A minibinder against a Rap1a immunity protein domain

The target was a Rap1a immunity protein domain-containing protein from Gammaproteobacteria.

Target sequence: MTRITSTLLFALLSTSAYAITEAQFESVRALGKLNGTALNCKYIDETRRMKRSLVSTVPKLRVIGEAFDQSTNDAFLEIISNRQPCPSESTLSQQVDHAIQALSTKFAETPTTLLPKP

Starting binder sequence: NEEEDEEEDEELKEIAENMKNPNAKRVLKAAIKELKDPDVSKEEKAELRKFIKMIVGAKSKKELRKVKKKIAKDKKLPENLKRLLFFFIYLLLQ

Here is the predicted structure of the unmutated complex.
Amino acid sequence: MTRITSTLLFALLSTSAYAITEAQFESVRALGKLNGTALNCKYIDETRRMKRSLVSTVPKLRVIGEAFDQSTNDAFLEIISNRQPCPSESTLSQQVDHAIQALSTKFAETPTTLLPKP
Amino acid sequence: NEEEDEEEDEELKEIAENMKNPNAKRVLKAAIKELKDPDVSKEEKAELRKFIKMIVGAKSKKELRKVKKKIAKDKKLPENLKRLLFFFIYLLLQ
């Protein structure tokens, strides 16, 4: 019985794998923490700026969006539970600048997805 | 009265346990916890309970947006509790 064979040994599977590092997740969660603060304090320009940065920087993966959303939620609830005062908008804006820069740096360290050319 | 309030609060806890959105569930649980906080006045708790019931009973996104406007105009709730309710509505409108 048969078979076939040599072609199967030669199946080239070029796969795109997004290996999201813990440092990359940490940069997403740090941004989410600031987003929760900004939402709580009604700093709408900062929430928009962070969302634009996230969308332009990270791959469109459910696990990244969930990490951002969960970190946003955690930070918001911590502020309410502990009755934390709002920082000034300028203070938060500086923190957002640093978090956006860290996000860009961490995601630039991961190689782009390699797809085979036809 | 206190007995009726406790019964309503237990119903809200059951609604929270049955929520499928994990972020909205956590925010509703946080709102219910404020109903037991001694630093929240009786009048603030009554108003908070009223709005929680309106949010969880809303049948559409249009109703949720109407509740949001009522909360914005409310003069009894402190700002931190309004922010919590706005965040709850924000999660439900997504």

All structures and outcomes described here were computed predictions, and none was measured in an experiment.

The first round changed binder leucine 84 to phenylalanine, which probably left the binder holding the target far less tightly, according to the prediction. Leu84, in helix 5, had rested against target Ile80, whereas the variant could not be placed reliably on the target. The ring may have been too bulky, although there were no new contacts to inspect. The starting design remained the template, the best design so far and the basis for the next change.

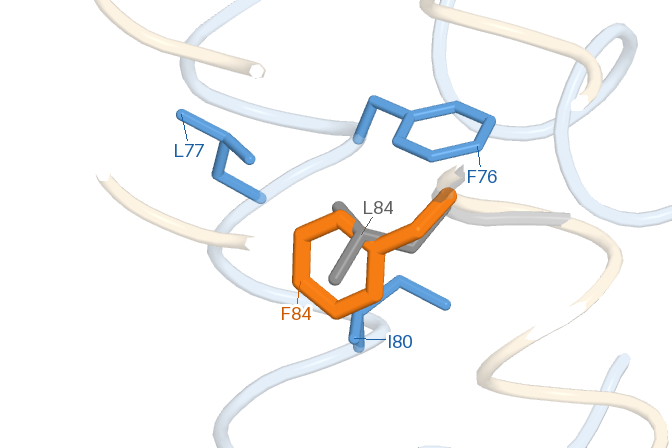
Binder leucine 84 to phenylalanine, with the old side chain in gray, the new one in orange, and target Phe76, Leu77 and Ile80 in blue. Throughout, dashed lines are the polar contacts of just the one model drawn; the description keeps to bonds found in a majority of the models.

When the binder took on leucine 84 to serine, the predicted result was a large loss of binding. Again no dependable bound arrangement emerged. A small polar side chain presumably could not cover target Ile80 as leucine had, so excess bulk was not the only way to upset this position. Leu84 stayed.

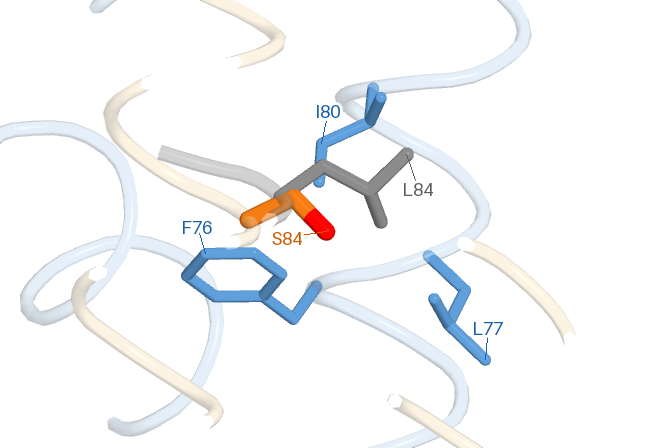
Binder leucine 84 to serine, beside target Phe76, Leu77 and Ile80.

Once asparagine 80 to leucine was introduced in helix 5, the design became a far tighter binder in the prediction. Binder Asn80 had only grazed target Ile80 and Arg83, while leucine packed against both. Leucine is similar in size but nonpolar, which likely suited the isoleucine and the hydrocarbon stem of the arginine. This design became the template.

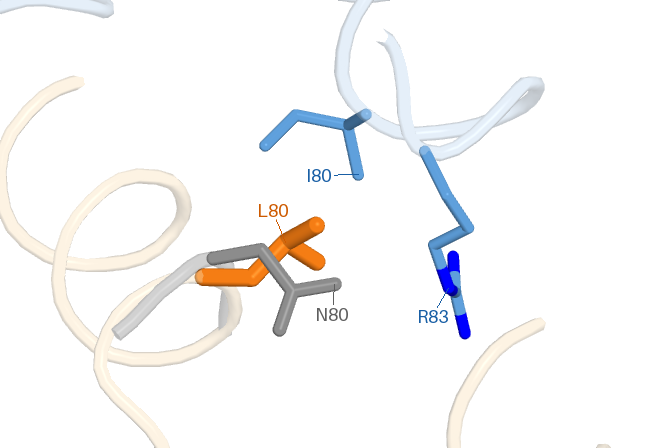
Binder asparagine 80 to leucine, beside target Ile80 and Arg83.

Changing that new leucine 80 to serine was predicted to leave the binder much less tightly bound. Serine kept only a glancing contact with target Ile80 and none with target Arg83. Elsewhere, binder Arg26 came off target Leu77, and binder Arg83 lost its hydrogen bond to the backbone of target Asn40. This supported the idea that position 80 needed nonpolar bulk, and Leu80 was kept.

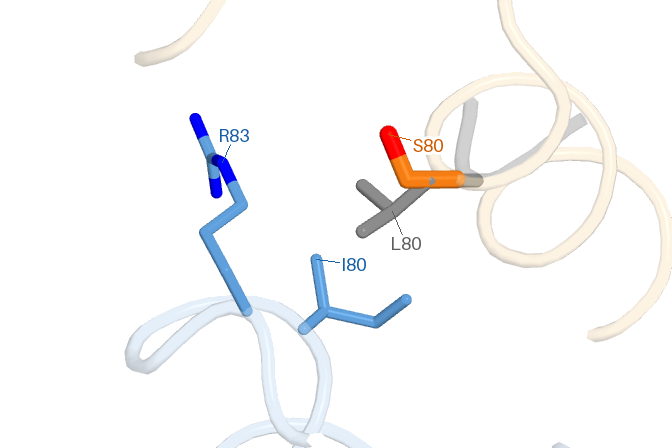
Binder leucine 80 to serine, beside target Ile80 and Arg83.

When the binder took on leucine 80 to histidine together with arginine 83 to alanine, the computed result was a steep loss of binding. His80 lay against target Arg83 and hydrogen-bonded to it, but gave up target Ile80. Ala83, also in helix 5, only brushed target Asn40, Phe76 and Ile80, where arginine had packed and hydrogen-bonded with Asn40. The salt bridges from binder Glu34 and Asp37 to target Arg83 also went, as did the contact of binder Leu84 with target Ile80. Neither change could be blamed alone, and neither was kept.

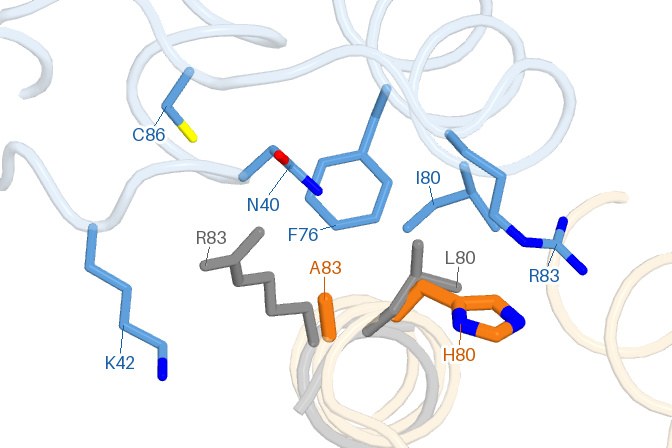
Binder leucine 80 to histidine and arginine 83 to alanine, with target residues including Asn40, Phe76, Ile80 and Arg83.

With leucine 84 to methionine in place, the design became a far weaker binder in the model. Methionine still lay against target Ile80, though binder Arg26 lost its packing with target Leu77. These contacts did not fully explain so large a drop. The branched shape of leucine may have mattered as well as its nonpolar character, and the template retained it.

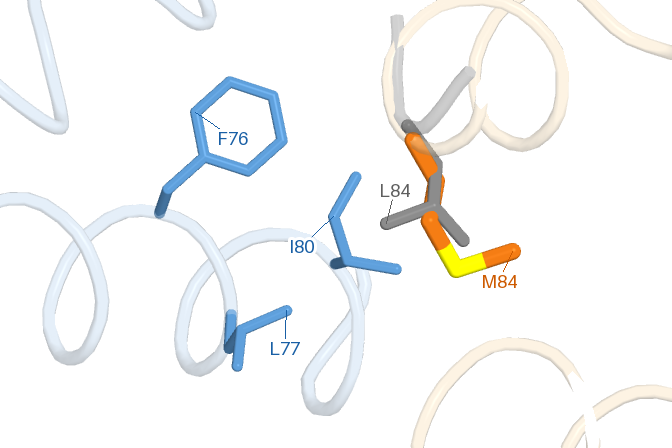
Binder leucine 84 to methionine, beside target Phe76, Leu77 and Ile80.

The next round paired valine 40 to isoleucine with glutamate 79 to aspartate, which by prediction left the binder holding the target more tightly. Binder Ile40, in a loop, skimmed target Arg83 just as valine had. In helix 5, Asp79 preserved the salt bridge to target Lys42 with a shorter side chain, while binder Arg83 lost its hydrogen bond to the backbone of target Asn40. The contacts offered no clear reason for the gain, and neither change was tested alone. Both entered the template.

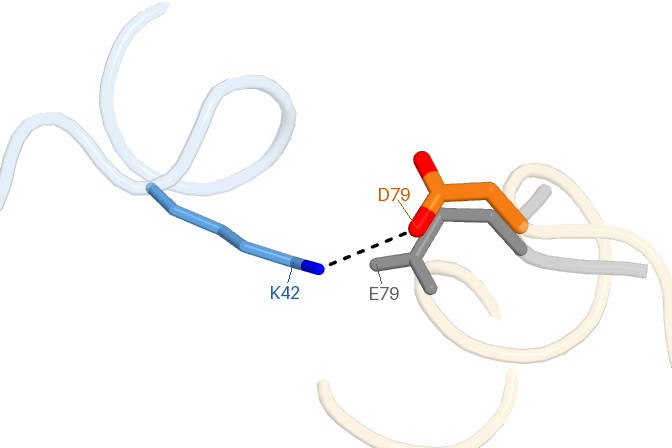
Binder glutamate 79 to aspartate, beside target Lys42.

When the binder took on phenylalanine 87 to asparagine and leucine 91 to serine, both in helix 5, the expected result was a large loss of binding. Phe87 had packed against target Asn73 and Phe76, and Asn87 kept only Phe76. Position 91 remained marginal, with leucine grazing target Asn73 and serine grazing Asn73 and Phe76. New hydrogen bonds from binder Asn23 and Arg26 to target Asn73, and new packing of binder Val27 against target Phe76, did not compensate. Lost nonpolar surface at either position was a plausible cause, and the pair was dropped.

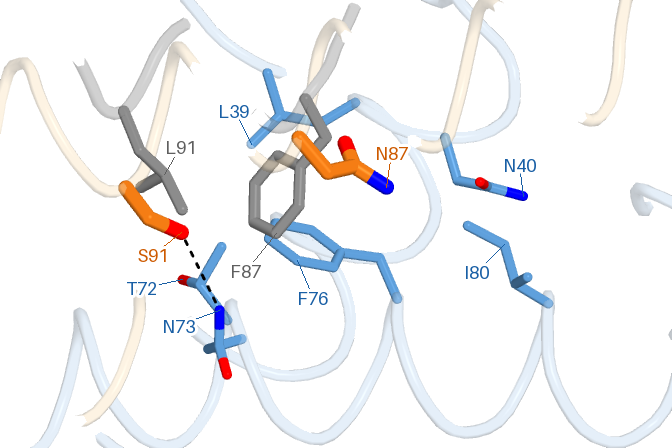
Binder phenylalanine 87 to asparagine and leucine 91 to serine, with target residues including Leu39, Asn73 and Phe76.

Once glutamate 6 to lysine was introduced, predicted binding became neither appreciably tighter nor weaker. This helix 1 position had no lasting contact with the target before or after, which likely explained why reversing its charge mattered so little. The template kept Glu6.

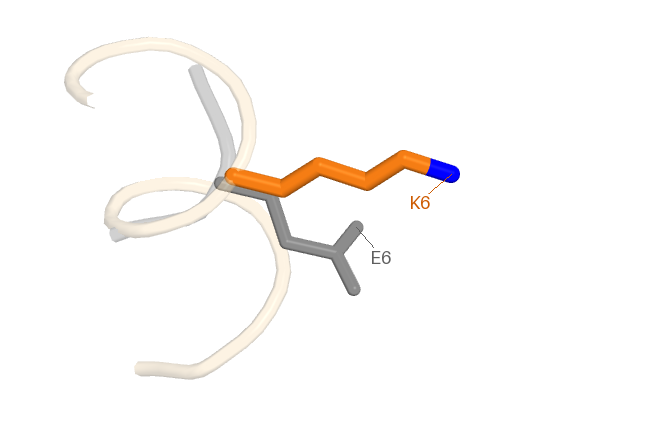
Binder glutamate 6 to lysine, with no target residue near enough to be drawn.

Leucine 84 to alanine probably left the binder far less tightly bound, as modelled. The packing against target Ile80 gave way to a complex with no trustworthy placement of the binder. A lone methyl group was presumably too short to fill the space, consistent with a need for both the size and the shape of leucine. The change was set aside.

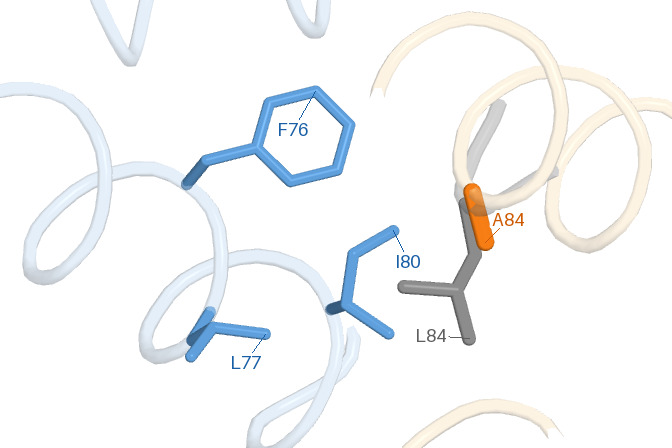
Binder leucine 84 to alanine, beside target Phe76, Leu77 and Ile80.

When leucine 84 to alanine was combined with phenylalanine 86 to tyrosine, the predicted result was again a large loss relative to the template. There, Leu84 had met target Ile80 and its helix 5 neighbor Phe86 had lightly touched target Lys42, but the variant had no reliable bound position. The alanine had been enough for such a loss by itself, so the round showed only that tyrosine did not rescue it. Neither change was carried forward.

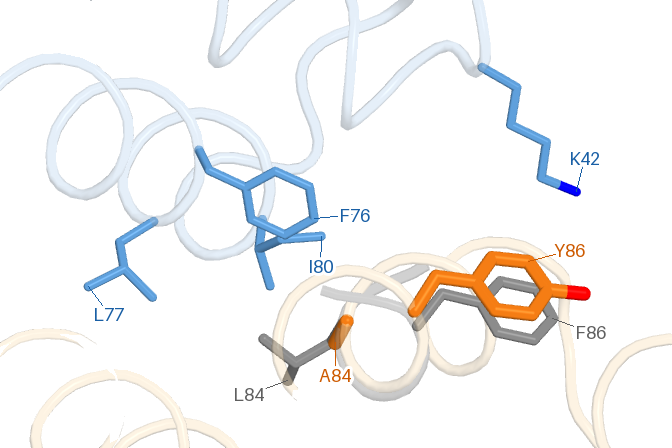
Binder leucine 84 to alanine and phenylalanine 86 to tyrosine, beside target Lys42, Phe76, Leu77 and Ile80.

After phenylalanine 87 to valine was introduced, the design became a much weaker binder by computation. Valine retained the contact with target Phe76 but not Asn73, and binder Leu84 lost its packing against target Ile80. Being nonpolar was apparently insufficient here without the reach of an aromatic ring. The template was unchanged.

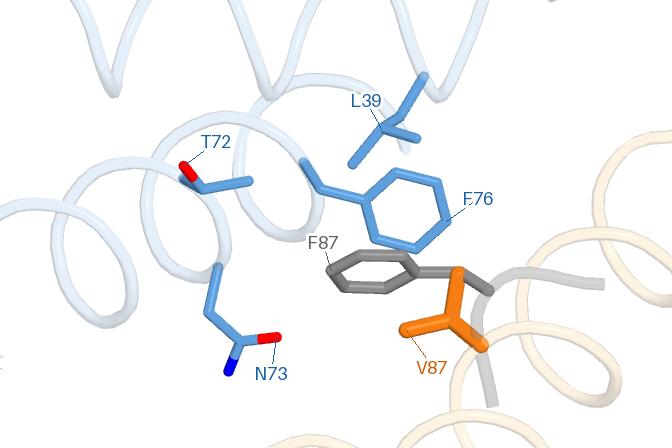
Binder phenylalanine 87 to valine, beside target Leu39, Thr72, Asn73 and Phe76.

In helix 2, arginine 26 to glutamine with alanine 30 to isoleucine was predicted to leave the binder gripping far less tightly. Gln26 stayed against target Leu77 but traded the salt bridge with target Asp74 for a hydrogen bond to target Asn73. Ile30 pressed on target Leu77, which alanine had scarcely reached. The lost charge, crowding by isoleucine or their combination could have been responsible, and both changes were discarded.

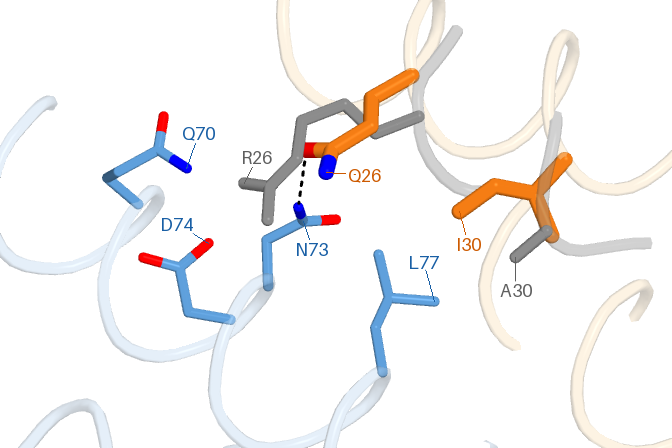
Binder arginine 26 to glutamine and alanine 30 to isoleucine, beside target Gln70, Asn73, Asp74 and Leu77.

When the binder took on phenylalanine 87 to tyrosine, the result was an improvement in predicted binding. Tyrosine kept the packing against target Asn73 and Phe76, extended it to target Leu39, and hydrogen-bonded to Asn73. Binder Asn23 also gained a backbone hydrogen bond with target Asn73. Unlike asparagine or valine, tyrosine preserved the ring, and its added hydroxyl likely suited the polar edge of this patch. This design became the template.

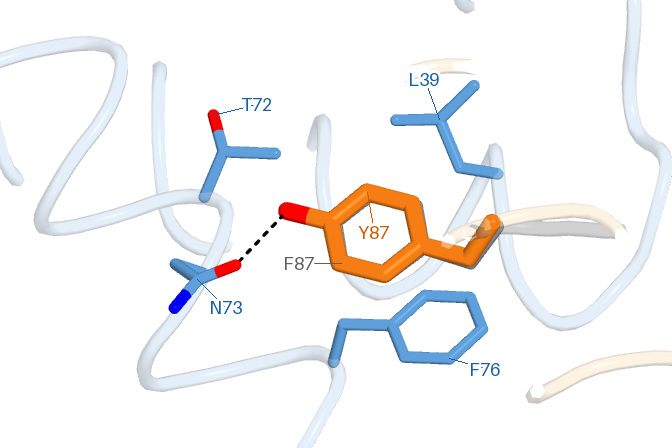
Binder phenylalanine 87 to tyrosine, beside target Leu39, Thr72, Asn73 and Phe76.

Once aspartate 37 to leucine was introduced in a binder loop, modelled binding stayed about the same. The salt bridge from Asp37 to target Arg83 was replaced by a faint contact, while binder Asp39 formed its own bridge to that arginine. The neighboring acid may have covered the loss. The template kept Asp37.

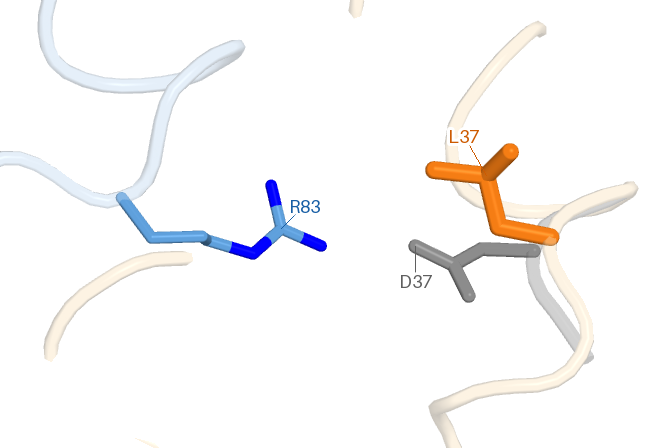
Binder aspartate 37 to leucine, beside target Arg83.

Aspartate 37 to asparagine probably left the binder about as tightly bound, going by the prediction. Asparagine also reduced the salt bridge with target Arg83 to a light touch, and this time no replacement appeared. The bridge therefore seemed dispensable even without help from binder Asp39, perhaps because binder Glu34 already paired with the same arginine. The change was not adopted.

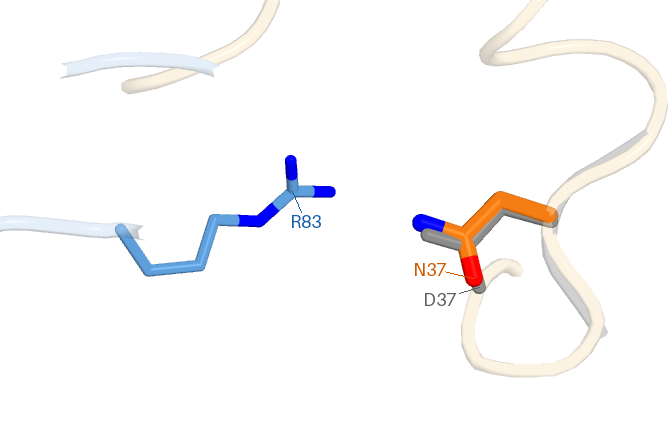
Binder aspartate 37 to asparagine, beside target Arg83.

When the binder took on arginine 83 to tryptophan, the computed result was a large loss of binding. Binder Arg83 had hydrogen-bonded to target Asn40 and lain against Asn40 and Lys42, whereas tryptophan kept only Lys42. Binder Tyr87 and Tyr90 both came away from target Leu39. The rigid ring likely could not mimic the slender, polar reach of arginine and disturbed the adjacent packing. Arginine stayed.

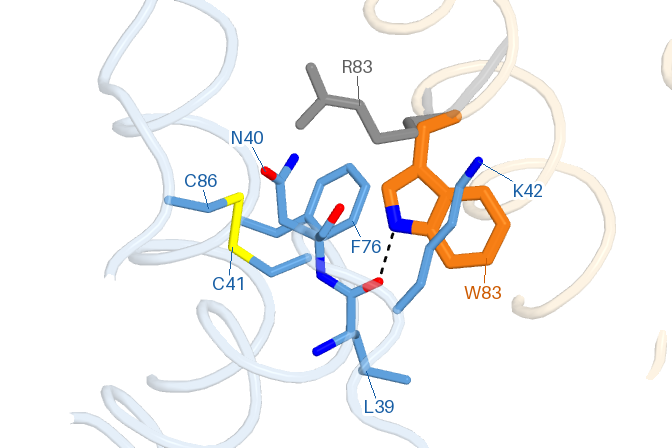
Binder arginine 83 to tryptophan, with target residues including Leu39, Asn40 and Lys42.

Once arginine 26 to leucine was introduced, the design was predicted to be neither a clearly tighter nor a clearly weaker binder. Arg26 had bridged to target Asp74 and packed against target Leu77, while leucine only skimmed target Asn73 and Leu77. Binder Tyr87 also lost its contact with target Leu39. The salt bridge thus appeared nonessential, suggesting that the earlier paired loss came from Ile30, from glutamine specifically, or from the two together. The template kept Arg26.

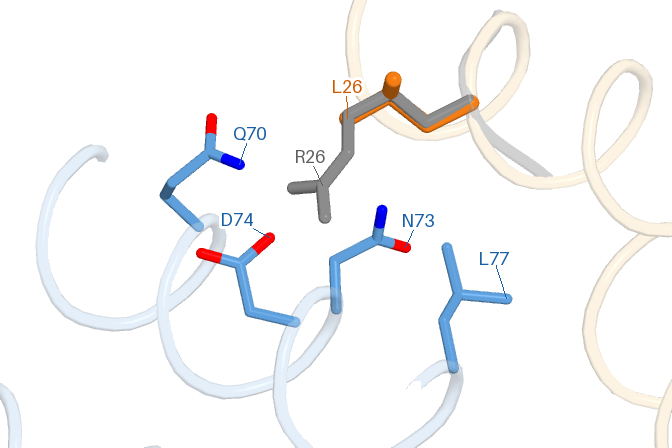
Binder arginine 26 to leucine, beside target Gln70, Asn73, Asp74 and Leu77.

The best design overall carried valine 40 to isoleucine, glutamate 79 to aspartate, asparagine 80 to leucine and phenylalanine 87 to tyrosine. It was predicted to bind far better than the starting design, and its interface was modelled with confidence.

Final binder sequence: NEEEDEEEDEELKEIAENMKNPNAKRVLKAAIKELKDPDISKEEKAELRKFIKMIVGAKSKKELRKVKKKIAKDKKLPDLLKRLLFYFIYLLLQ

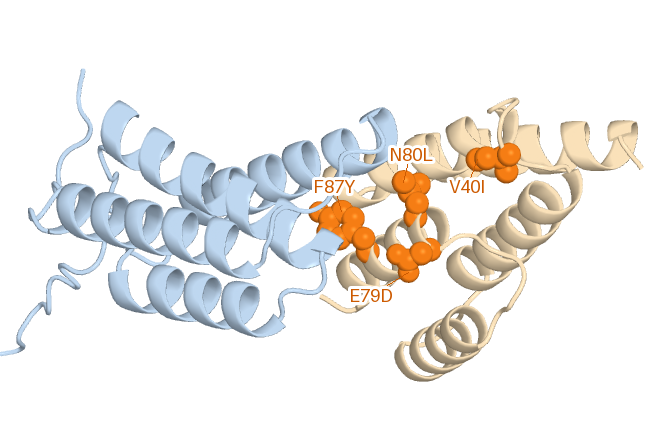
The whole final complex, with the target in pale blue, the binder in pale orange, and the side chains that differ from the start as orange spheres.

Taken together, the predictions favored a binder whose helix 5 fitted closely against target Leu39, Phe76 and Ile80. They preferred leucine at binder positions 80 and 84, both against target Ile80, and none of the larger, smaller or unbranched replacements tried at 84 was tolerated. Position 87 did best with an aromatic ring, especially a tyrosine that could also hydrogen-bond to target Asn73. Arginine was favored at binder position 83, reaching target Asn40. An acid at 79 paired with target Lys42, although aspartate was only ever tested alongside binder Ile40.

Around this core, binder Asn23 met target Asn73, Val27 met target Leu77 and Glu34 met target Arg83, but none of these was varied. The salt bridges from binder Arg26 and Asp37 could each be given up at little predicted cost. The predictions argued against small polar residues at binder position 80, replacing Leu84, removing the ring at 87, placing tryptophan at 83, and combining Gln26 with Ile30 or His80 with Ala83. Extra hydrogen bonds accompanied a predicted gain only when the nonpolar packing was preserved.